# Antibody Fv design against a Selenomonas ruminantium nucleotidyltransferase

A phenylalanine on a strand near the target's C-terminus lay at the heart of this site, with helices bearing charged residues nearby. The target was a predicted nucleotidyltransferase from Selenomonas ruminantium, and the binder was an antibody Fv. All structures were modeled, so every effect on binding is a prediction, not a measurement.

Target sequence: MMQINELMMDYVKELKKIYGHKLMRVSLFGSYARGDNRAYSDINVFVLVDGTENDLHDYSDRLYEMTVEFNMKNDVDVQTLVMSTEYYNKWKYVHPLILNIKDEEIRFYGSLA

Starting Fv: VH: QVQLLESGAVLARPGTSVKISCKASGFTIKSYYMHWVKQRPGQGLEWIGGNYVNYGHVMYDPKFQGRVTITADTSTSTVFMELSSLRSEDTAVYYCARLLNSSFDYWGQGTLVTVSS VL: DIQMTQSPSSLSASVGDRVTITCKASQDIDEFLSWYQQKPEKAPKSLIYYTDELDDGVPSRFSGSGSGTDYTLTISSLQPEDFATYYCLQTYNGRLTFGGGTKVEIK

Structure prediction before any mutation:
Amino acid sequence: MMQINELMMDYVKELKKIYGHKLMRVSLFGSYARGDNRAYSDINVFVLVDGTENDLHDYSDRLYEMTVEFNMKNDVDVQTLVMSTEYYNKWKYVHPLILNIKDEEIRFYGSLA
Amino acid sequence: QVQLLESGAVLARPGTSVKISCKASGFTIKSYYMHWVKQRPGQGLEWIGGNYVNYGHVMYDPKFQGRVTITADTSTSTVFMELSSLRSEDTAVYYCARLLNSSFDYWGQGTLVTVSS
Amino acid sequence: DIQMTQSPSSLSASVGDRVTITCKASQDIDEFLSWYQQKPEKAPKSLIYYTDELDDGVPSRFSGSGSGTDYTLTISSLQPEDFATYYCLQTYNGRLTFGGGTKVEIK
Repeated sequence: MMQINELMMDYVKELKKIYGHKLMRVSLFGSYARGDNRAYSDINVFVLVDGTENDLHDYSDRLYEMTVEFNMKNDVDVQTLVMSTEYYNKWKYVHPLILNIKDEEIRFYGSLA
Repeated sequence: QVQLLESGAVLARPGTSVKISCKASGFTIKSYYMHWVKQRPGQGLEWIGGNYVNYGHVMYDPKFQGRVTITADTSTSTVFMELSSLRSEDTAVYYCARLLNSSFDYWGQGTLVTVSS
Repeated sequence: DIQMTQSPSSLSASVGDRVTITCKASQDIDEFLSWYQQKPEKAPKSLIYYTDELDDGVPSRFSGSGSGTDYTLTISSLQPEDFATYYCLQTYNGRLTFGGGTKVEIK
């Protein structure tokens, strides 16, 4: 039986293959992070990528294909929210979604500080 | 800056309990898994358990199950470890540590617990 | 539970030597292995995570490698400040296990 921690660690490894050094943060949020999830709950993953929103388009097909394969292999429903550092830093003090993520998140990957 | 500051050294009698604190600054403890590690004098590192605060779960090494309790108070940014029914082999330094990137990236300075009659 | 066998338990070396420390897991840990340095009466310090990723501020003379059950920490040219005890840690599942440690001493 795979626990959420092991699943998240594996997902981080796949994300590193896609984004390399541009991968800045991977966090769990939503019901799994709060501990009120149900058996069929989506696993919500926040991914912060260095760059602009336009830069993110270069990775979107690879991310989608990897996540579909990951979900099939592990019989889970990972739902990934990707933001650029440009967007995140501009809005992080006011945007309701970002504020909710910051309040709920459990960090699995990040640079120090 | 990230810092973990543990409570001071404790001298305890066998059969009593001790509660150690670990105060975090520079980050929000509820966003990270916090763990405790034991080191007996002249010995290696031994994992005690980890607090998965937002899941409502704490995992313990079986050797400590039933004698150790790990809790957290997010309002004071503090994690606690309580060890009961103290024995001489519990004489050790106890470290708190933060888990990130599947590793312990920051450690407390350690709390010496001495158990003697 | 996953057992970690670290070897050697101690070694003697000179400044400038290449030092190799190994950890063997009782099962495949999928590269979820980290390395720590500890000096006397100090807390451990993180060196390497995910087998081969250097933590911030760690000198490039430190490197990690491995896969499956076999993992290695290498110090390419030992410096005076590297005399310490080194530990590996597996984080593959929810029950974490340290290796027994390797004390690196001056020859």

HC and LC mark the binder's heavy and light chains, each numbered sequentially rather than by an antibody scheme. At the start, HC CDR-H1 and CDR-H3 met the backbone around that phenylalanine, target F108, while the LC faced the helix carrying target M9, K13 and K16. Each mutant was built on and compared with the baseline, the best design up to that point.

## 1. HC S102->P/LC D55->S

Bearing HC S102->P/LC D55->S, the binder was predicted to bind much less strongly. HC S102 in CDR-H3 had only grazed target M9 and F108, as LC D55 in CDR-L2 had grazed target L112. The mutant could not be placed reliably. Proline may have distorted CDR-H3, but the old contacts explained little.

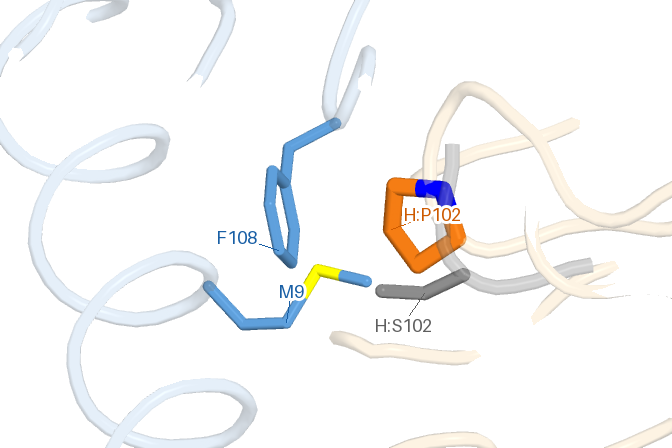
HC S102->P beside target M9 and F108, with the old side chain gray, the new one orange and target residues blue. The close-ups each come from a single predicted structure, whose polar contacts are dashed; the text follows the consensus of the predictions, so the two can differ.

## 2. HC Y55->E/LC G94->P

With HC Y55->E/LC G94->P, modeled binding was far looser, and the binding position became uncertain. HC Y55 in CDR-H2 had rested against target A33, a nonpolar contact poorly suited to glutamate. LC G94 in CDR-L3 had lightly brushed target E6, and proline may have restricted that loop.

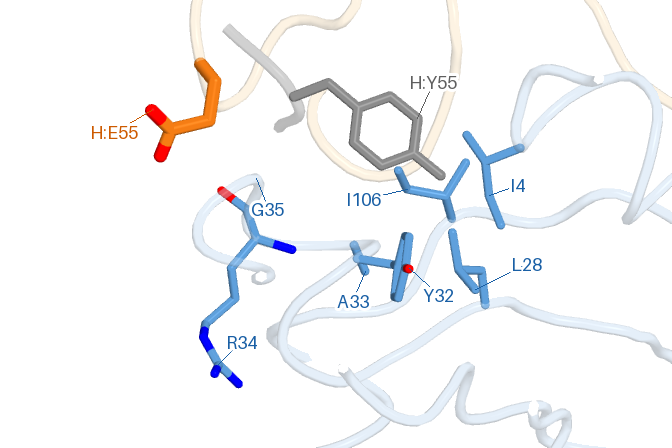
HC Y55->E laid onto the earlier pose, near target A33, R34 and G35.

## 3. HC L100->Y/LC D55->S

For HC L100->Y/LC D55->S, predicted binding deteriorated sharply, and no dependable complex emerged. HC L100 in CDR-H3 had lain against target R107 and Y109, where tyrosine may have been too bulky. However, LC D55->S also appeared in mutant 1 and could have contributed to both losses.

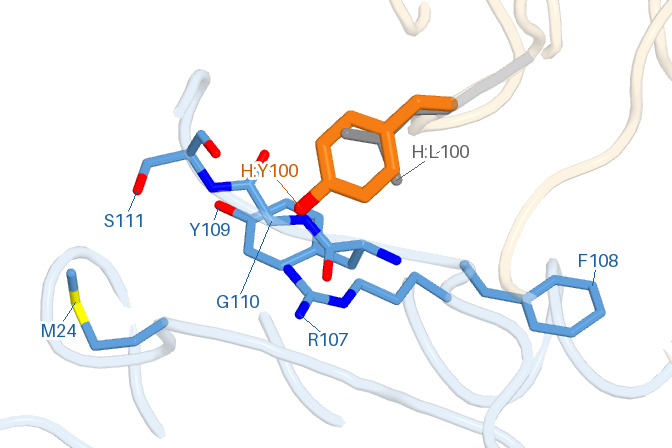
HC L100->Y laid onto the earlier pose, near target R107, F108 and Y109.

## 4. HC S31->R/LC D56->Y

HC S31->R/LC D56->Y strongly disfavored binding in the model. HC S31 in CDR-H1 had hydrogen-bonded to the backbone of target E105 and R107, and LC D56 in CDR-L2 had touched target L112. Either larger side chain might have crowded the interface, but the mutant's placement was too uncertain to tell.

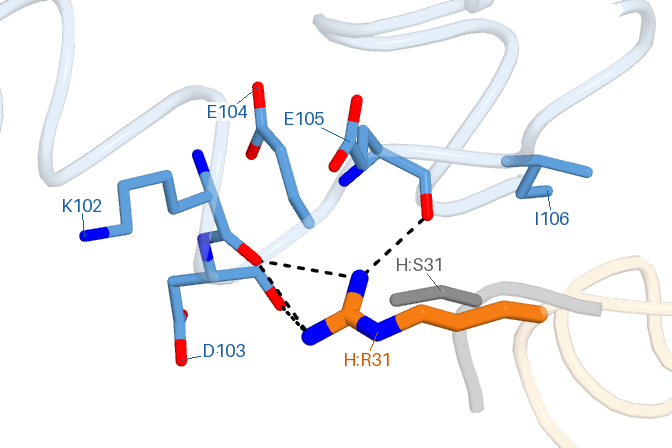
HC S31->R beside target D103, E104 and E105.

## 5. HC S31->H/LC Y92->R

For the HC S31->H/LC Y92->R mutant, expected binding improved greatly. HC H31 kept serine's hydrogen bonds to the target backbone and leaned against target D103. In CDR-L3, LC Y92 had scarcely reached target E6, whereas arginine formed a salt bridge with target D10.

These gains plausibly outweighed the loss of HC Y33's hydrogen bond to target N5 and HC Y55's contact with target A33. This mutant became the baseline.

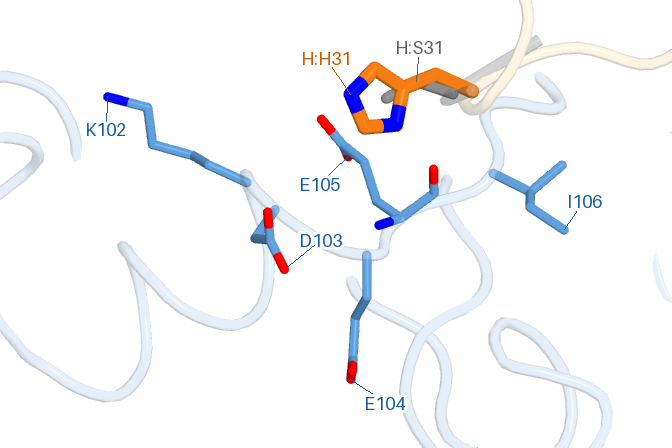
HC S31->H beside target D103, E104 and E105.

## 6. HC N54->G/HC Y55->I

With HC N54->G/HC Y55->I in place, the binder was predicted to underperform the baseline. HC position 54 made no lasting target contact before or after, and HC I55 met target G35 as tyrosine had. HC Y33 even regained its bond to target N5. The contacts did not explain the decline, although glycine may have loosened CDR-H2.

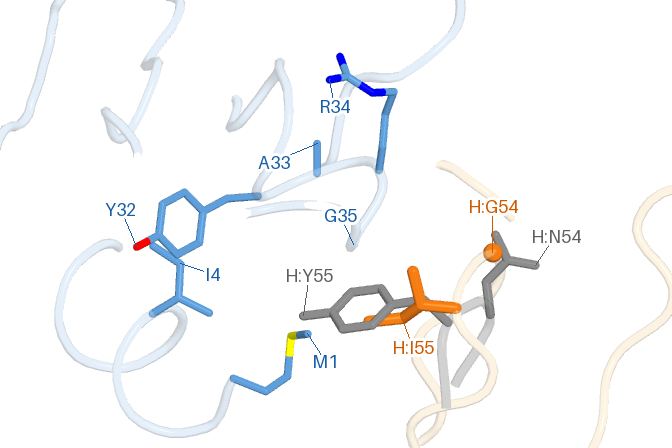
HC N54->G/HC Y55->I near target A33, R34 and G35.

## 7. HC S102->R/LC Y50->N

Carrying HC S102->R/LC Y50->N, the binder was expected to bind far less strongly, and it had no reliable orientation. Arginine put bulk and charge where HC S102 had skimmed the nonpolar target M9 and F108. Asparagine removed the CDR-L2 ring that had lain against target K16 and Y109. Either could have been responsible.

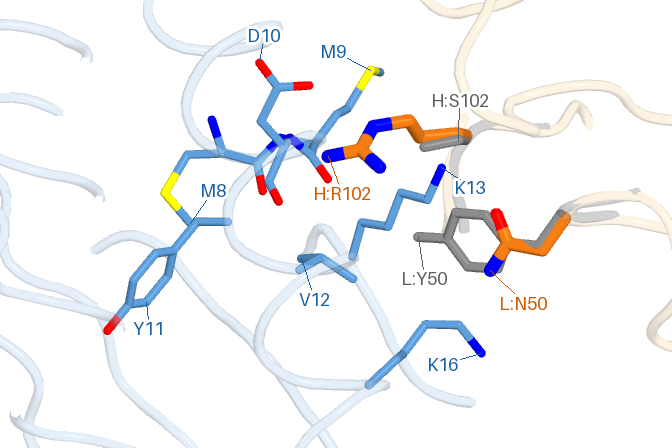
HC S102->R/LC Y50->N laid onto the earlier pose, near target M9, V12, K13 and K16.

## 8. HC Y33->L/HC Y55->I

With HC Y33->L/HC Y55->I, the modeled binder held the target more tightly. HC L33 in CDR-H1 kept tyrosine's nonpolar contacts with target I106 and F108 but left target N5, and HC position 55 shifted from target G35 to R34. HC N51 now hydrogen-bonded to target N5, HC Y32 bonded to target R107, and HC Y52 reached target I4.

The smaller leucine may have let its neighbors settle closer. Both mutations entered the baseline.

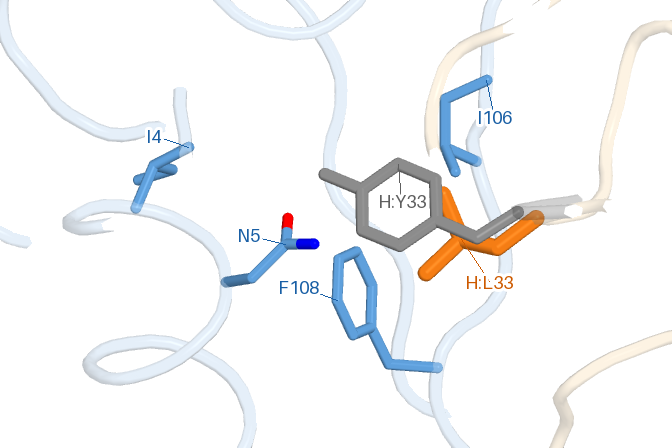
HC Y33->L among target I4, N5, I106 and F108.

## 9. HC H57->L/HC N101->D

For HC H57->L/HC N101->D, computed binding deteriorated badly. HC L57 in CDR-H2 lost histidine's faint contact with target G35. HC D101 in CDR-H3 kept asparagine's contact with target Y109 and its bonds to the backbone of target F108 and G110, while HC L100 gained target S111. The contacts left the drop unexplained, though burying a negative charge against the strand may have been costly.

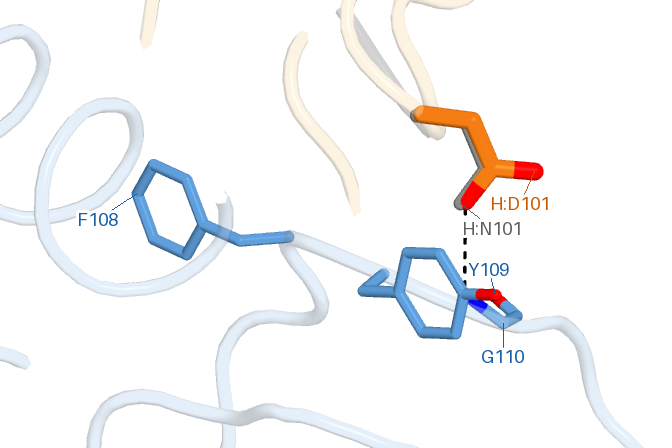
HC N101->D beside target F108, Y109 and G110.

## 10. HC Y52->I/LC N93->R

HC Y52->I/LC N93->R favored binding in the prediction. In CDR-H2, HC I52 kept only target I106, giving up tyrosine's contacts with target I4, N5 and L28. In CDR-L3, LC R93 merely brushed target M2 and E6, where asparagine had sat against E6.

The benefit may have come from rearrangement. HC L33 left target I106, but HC N51, I55 and L99 settled against target N5, A33 and M9, respectively, and LC D30 no longer lay near the like-charged target D10. Both mutations joined the baseline.

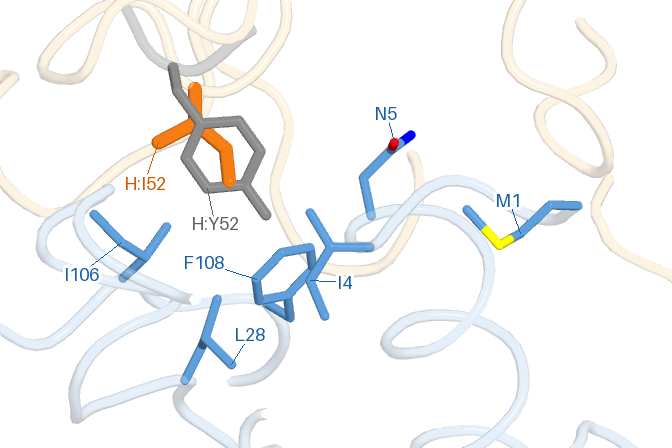
HC Y52->I among target I4, N5, L28 and I106.

## 11. HC L33->S/HC N51->K

For the HC L33->S/HC N51->K mutant, predicted binding declined. Serine lost leucine's contact with target F108, and lysine lost asparagine's hydrogen bond to target N5. HC Y32's bond to target R107 also disappeared. New contacts, including one from HC I55 to target I106, apparently did not compensate.

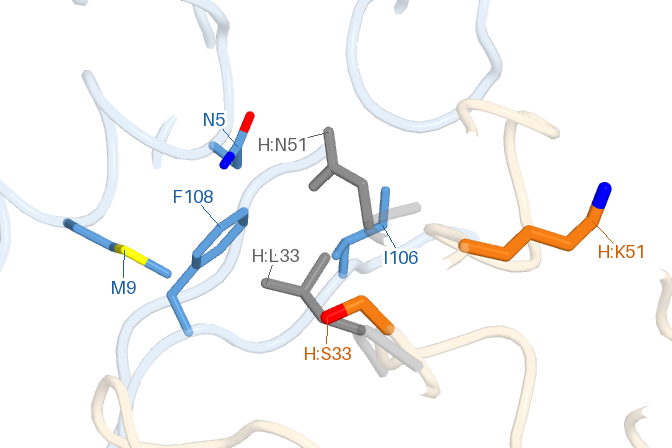
HC L33->S/HC N51->K near target N5, I106 and F108.

## 12. HC L99->T/LC R92->K

With HC L99->T/LC R92->K, the model fell far short of the baseline. The shorter threonine in CDR-H3 no longer reached target M9, and HC N51 let go of target N5. LC K92 only grazed target E6 and M9, losing the salt bridge to target D10. This suggested that the bridge needed arginine's reach and geometry as well as its charge.

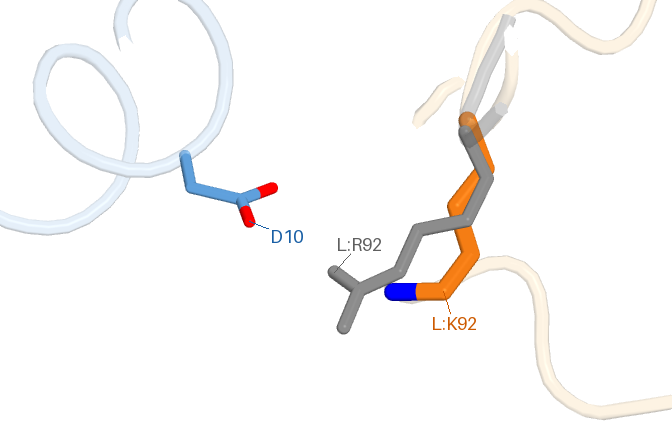
LC R92->K beside target D10.

## 13. HC L33->Y/HC I55->R

Bearing HC L33->Y/HC I55->R, the binder was predicted to bind less strongly. HC Y33 added target N5 and I106 to its F108 contact. HC R55 bonded to the backbone of target A33 and E104 and touched I106, but left R34 and G35.

The bonds from HC N51 to target N5 and HC Y32 to target R107 were lost. This reversed gains from mutant 8, consistent with tyrosine at HC position 33 displacing its neighbors.

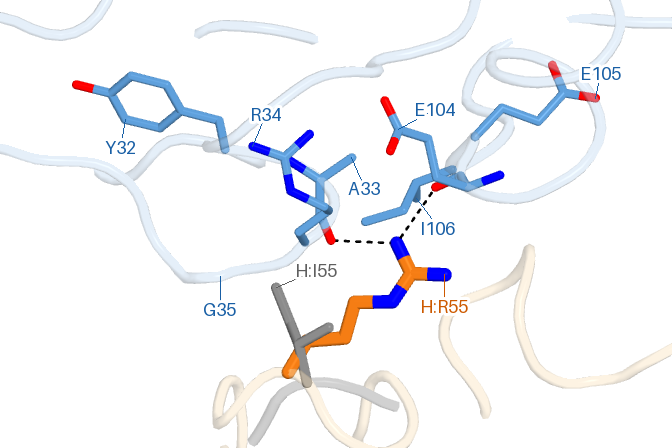
HC I55->R near target A33, R34, G35, E104 and I106.

## 14. HC D105->E/LC Y50->R

With HC D105->E/LC Y50->R, modeled binding was looser. HC E105 in CDR-H3 touched target L112 as aspartate had. LC R50 lost tyrosine's contacts with target K16 and Y109 and only skimmed V12 and K13, while LC E53 lost its salt bridge to target K16. A positive charge was probably unwelcome beside these lysines.

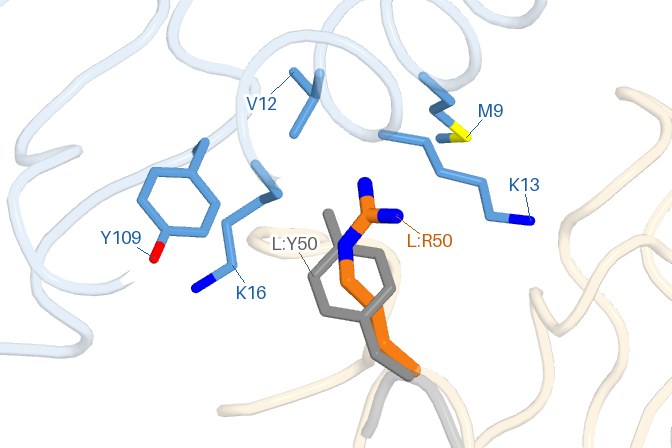
LC Y50->R near target V12, K13, K16 and Y109.

## 15. HC L33->S/HC D105->E

For HC L33->S/HC D105->E, expected binding deteriorated steeply. Serine again lost target F108, and this time HC E105 lost target L112. HC Y32 and N51 also lost their hydrogen bonds to target R107 and N5. The resemblance to mutant 11 suggested that serine was too small to support this region.

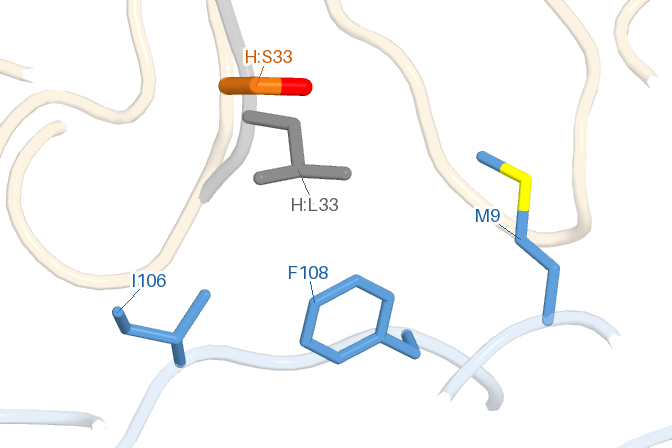
HC L33->S near target M9, I106 and F108.

## 16. HC Y32->D/HC N101->Y

HC Y32->D/HC N101->Y heavily disfavored computed binding. HC D32 in CDR-H1 traded tyrosine's packing and hydrogen bond with target R107 for a salt bridge, but HC R98 now lay near that same positive charge. HC Y101 kept target F108 and Y109 and reached M9, V12 and K16, yet lost the backbone bond to G110. HC L99 and L100 left target M9 and L112, so the ring may have pushed CDR-H3 out of position.

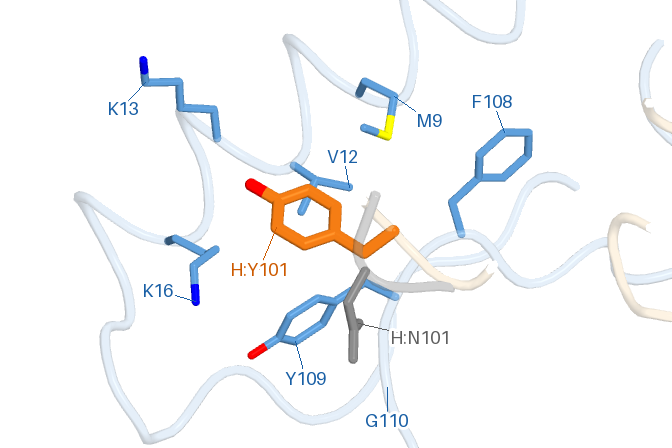
HC N101->Y among target M9, V12, K16, F108, Y109 and G110.

## The final design

Mutant 10 was the best overall, with a confidently modeled interface and far better predicted binding than the start. It carried HC S31->H/HC Y33->L/HC Y52->I/HC Y55->I/LC Y92->R/LC N93->R.

Final Fv: VH: QVQLLESGAVLARPGTSVKISCKASGFTIKHYLMHWVKQRPGQGLEWIGGNIVNIGHVMYDPKFQGRVTITADTSTSTVFMELSSLRSEDTAVYYCARLLNSSFDYWGQGTLVTVSS VL: DIQMTQSPSSLSASVGDRVTITCKASQDIDEFLSWYQQKPEKAPKSLIYYTDELDDGVPSRFSGSGSGTDYTLTISSLQPEDFATYYCLQTRRGRLTFGGGTKVEIK

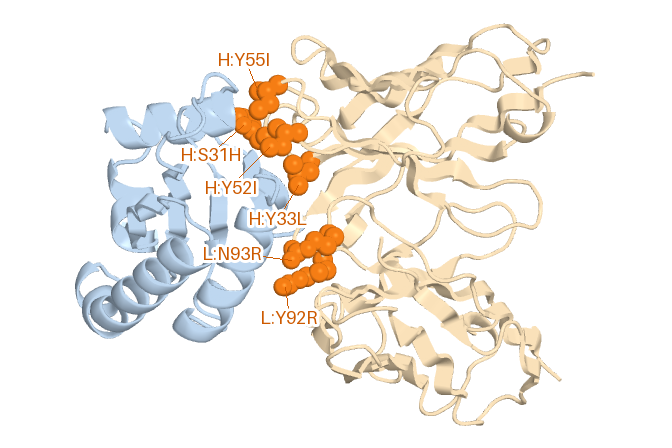
The final complex, with the target pale blue, the binder pale orange and side chains changed from the start as orange spheres.

## What the target wants

Mutations came in pairs, so preferences at single positions remained inferences. Along the target's strand and adjoining loops, the predictions favored backbone hydrogen bonds from HC H31 and a neutral HC N101, with HC Y32 against target R107.

They also favored medium-sized aliphatic side chains: HC L33 on target F108, HC I52 on I106, HC I55 on A33 to G35, HC L99 on M9 and HC L100 along R107 to Y109. This arrangement left room for HC N51 to bond to target N5.

At the edges, the preferred designs matched charges: LC R92 with target D10, HC K30 with target D103, LC D30 and E31 with target K13, and LC E53 with target K16. The aromatic LC F32 and Y50 lay against those lysines.

The predictions argued against serine or a return to tyrosine at HC position 33, bulk, charge or proline at HC positions 100 to 102, replacing the LC Y50 ring, and lysine in place of LC R92. Added contacts tended not to help when the neighboring hydrogen bonds were lost.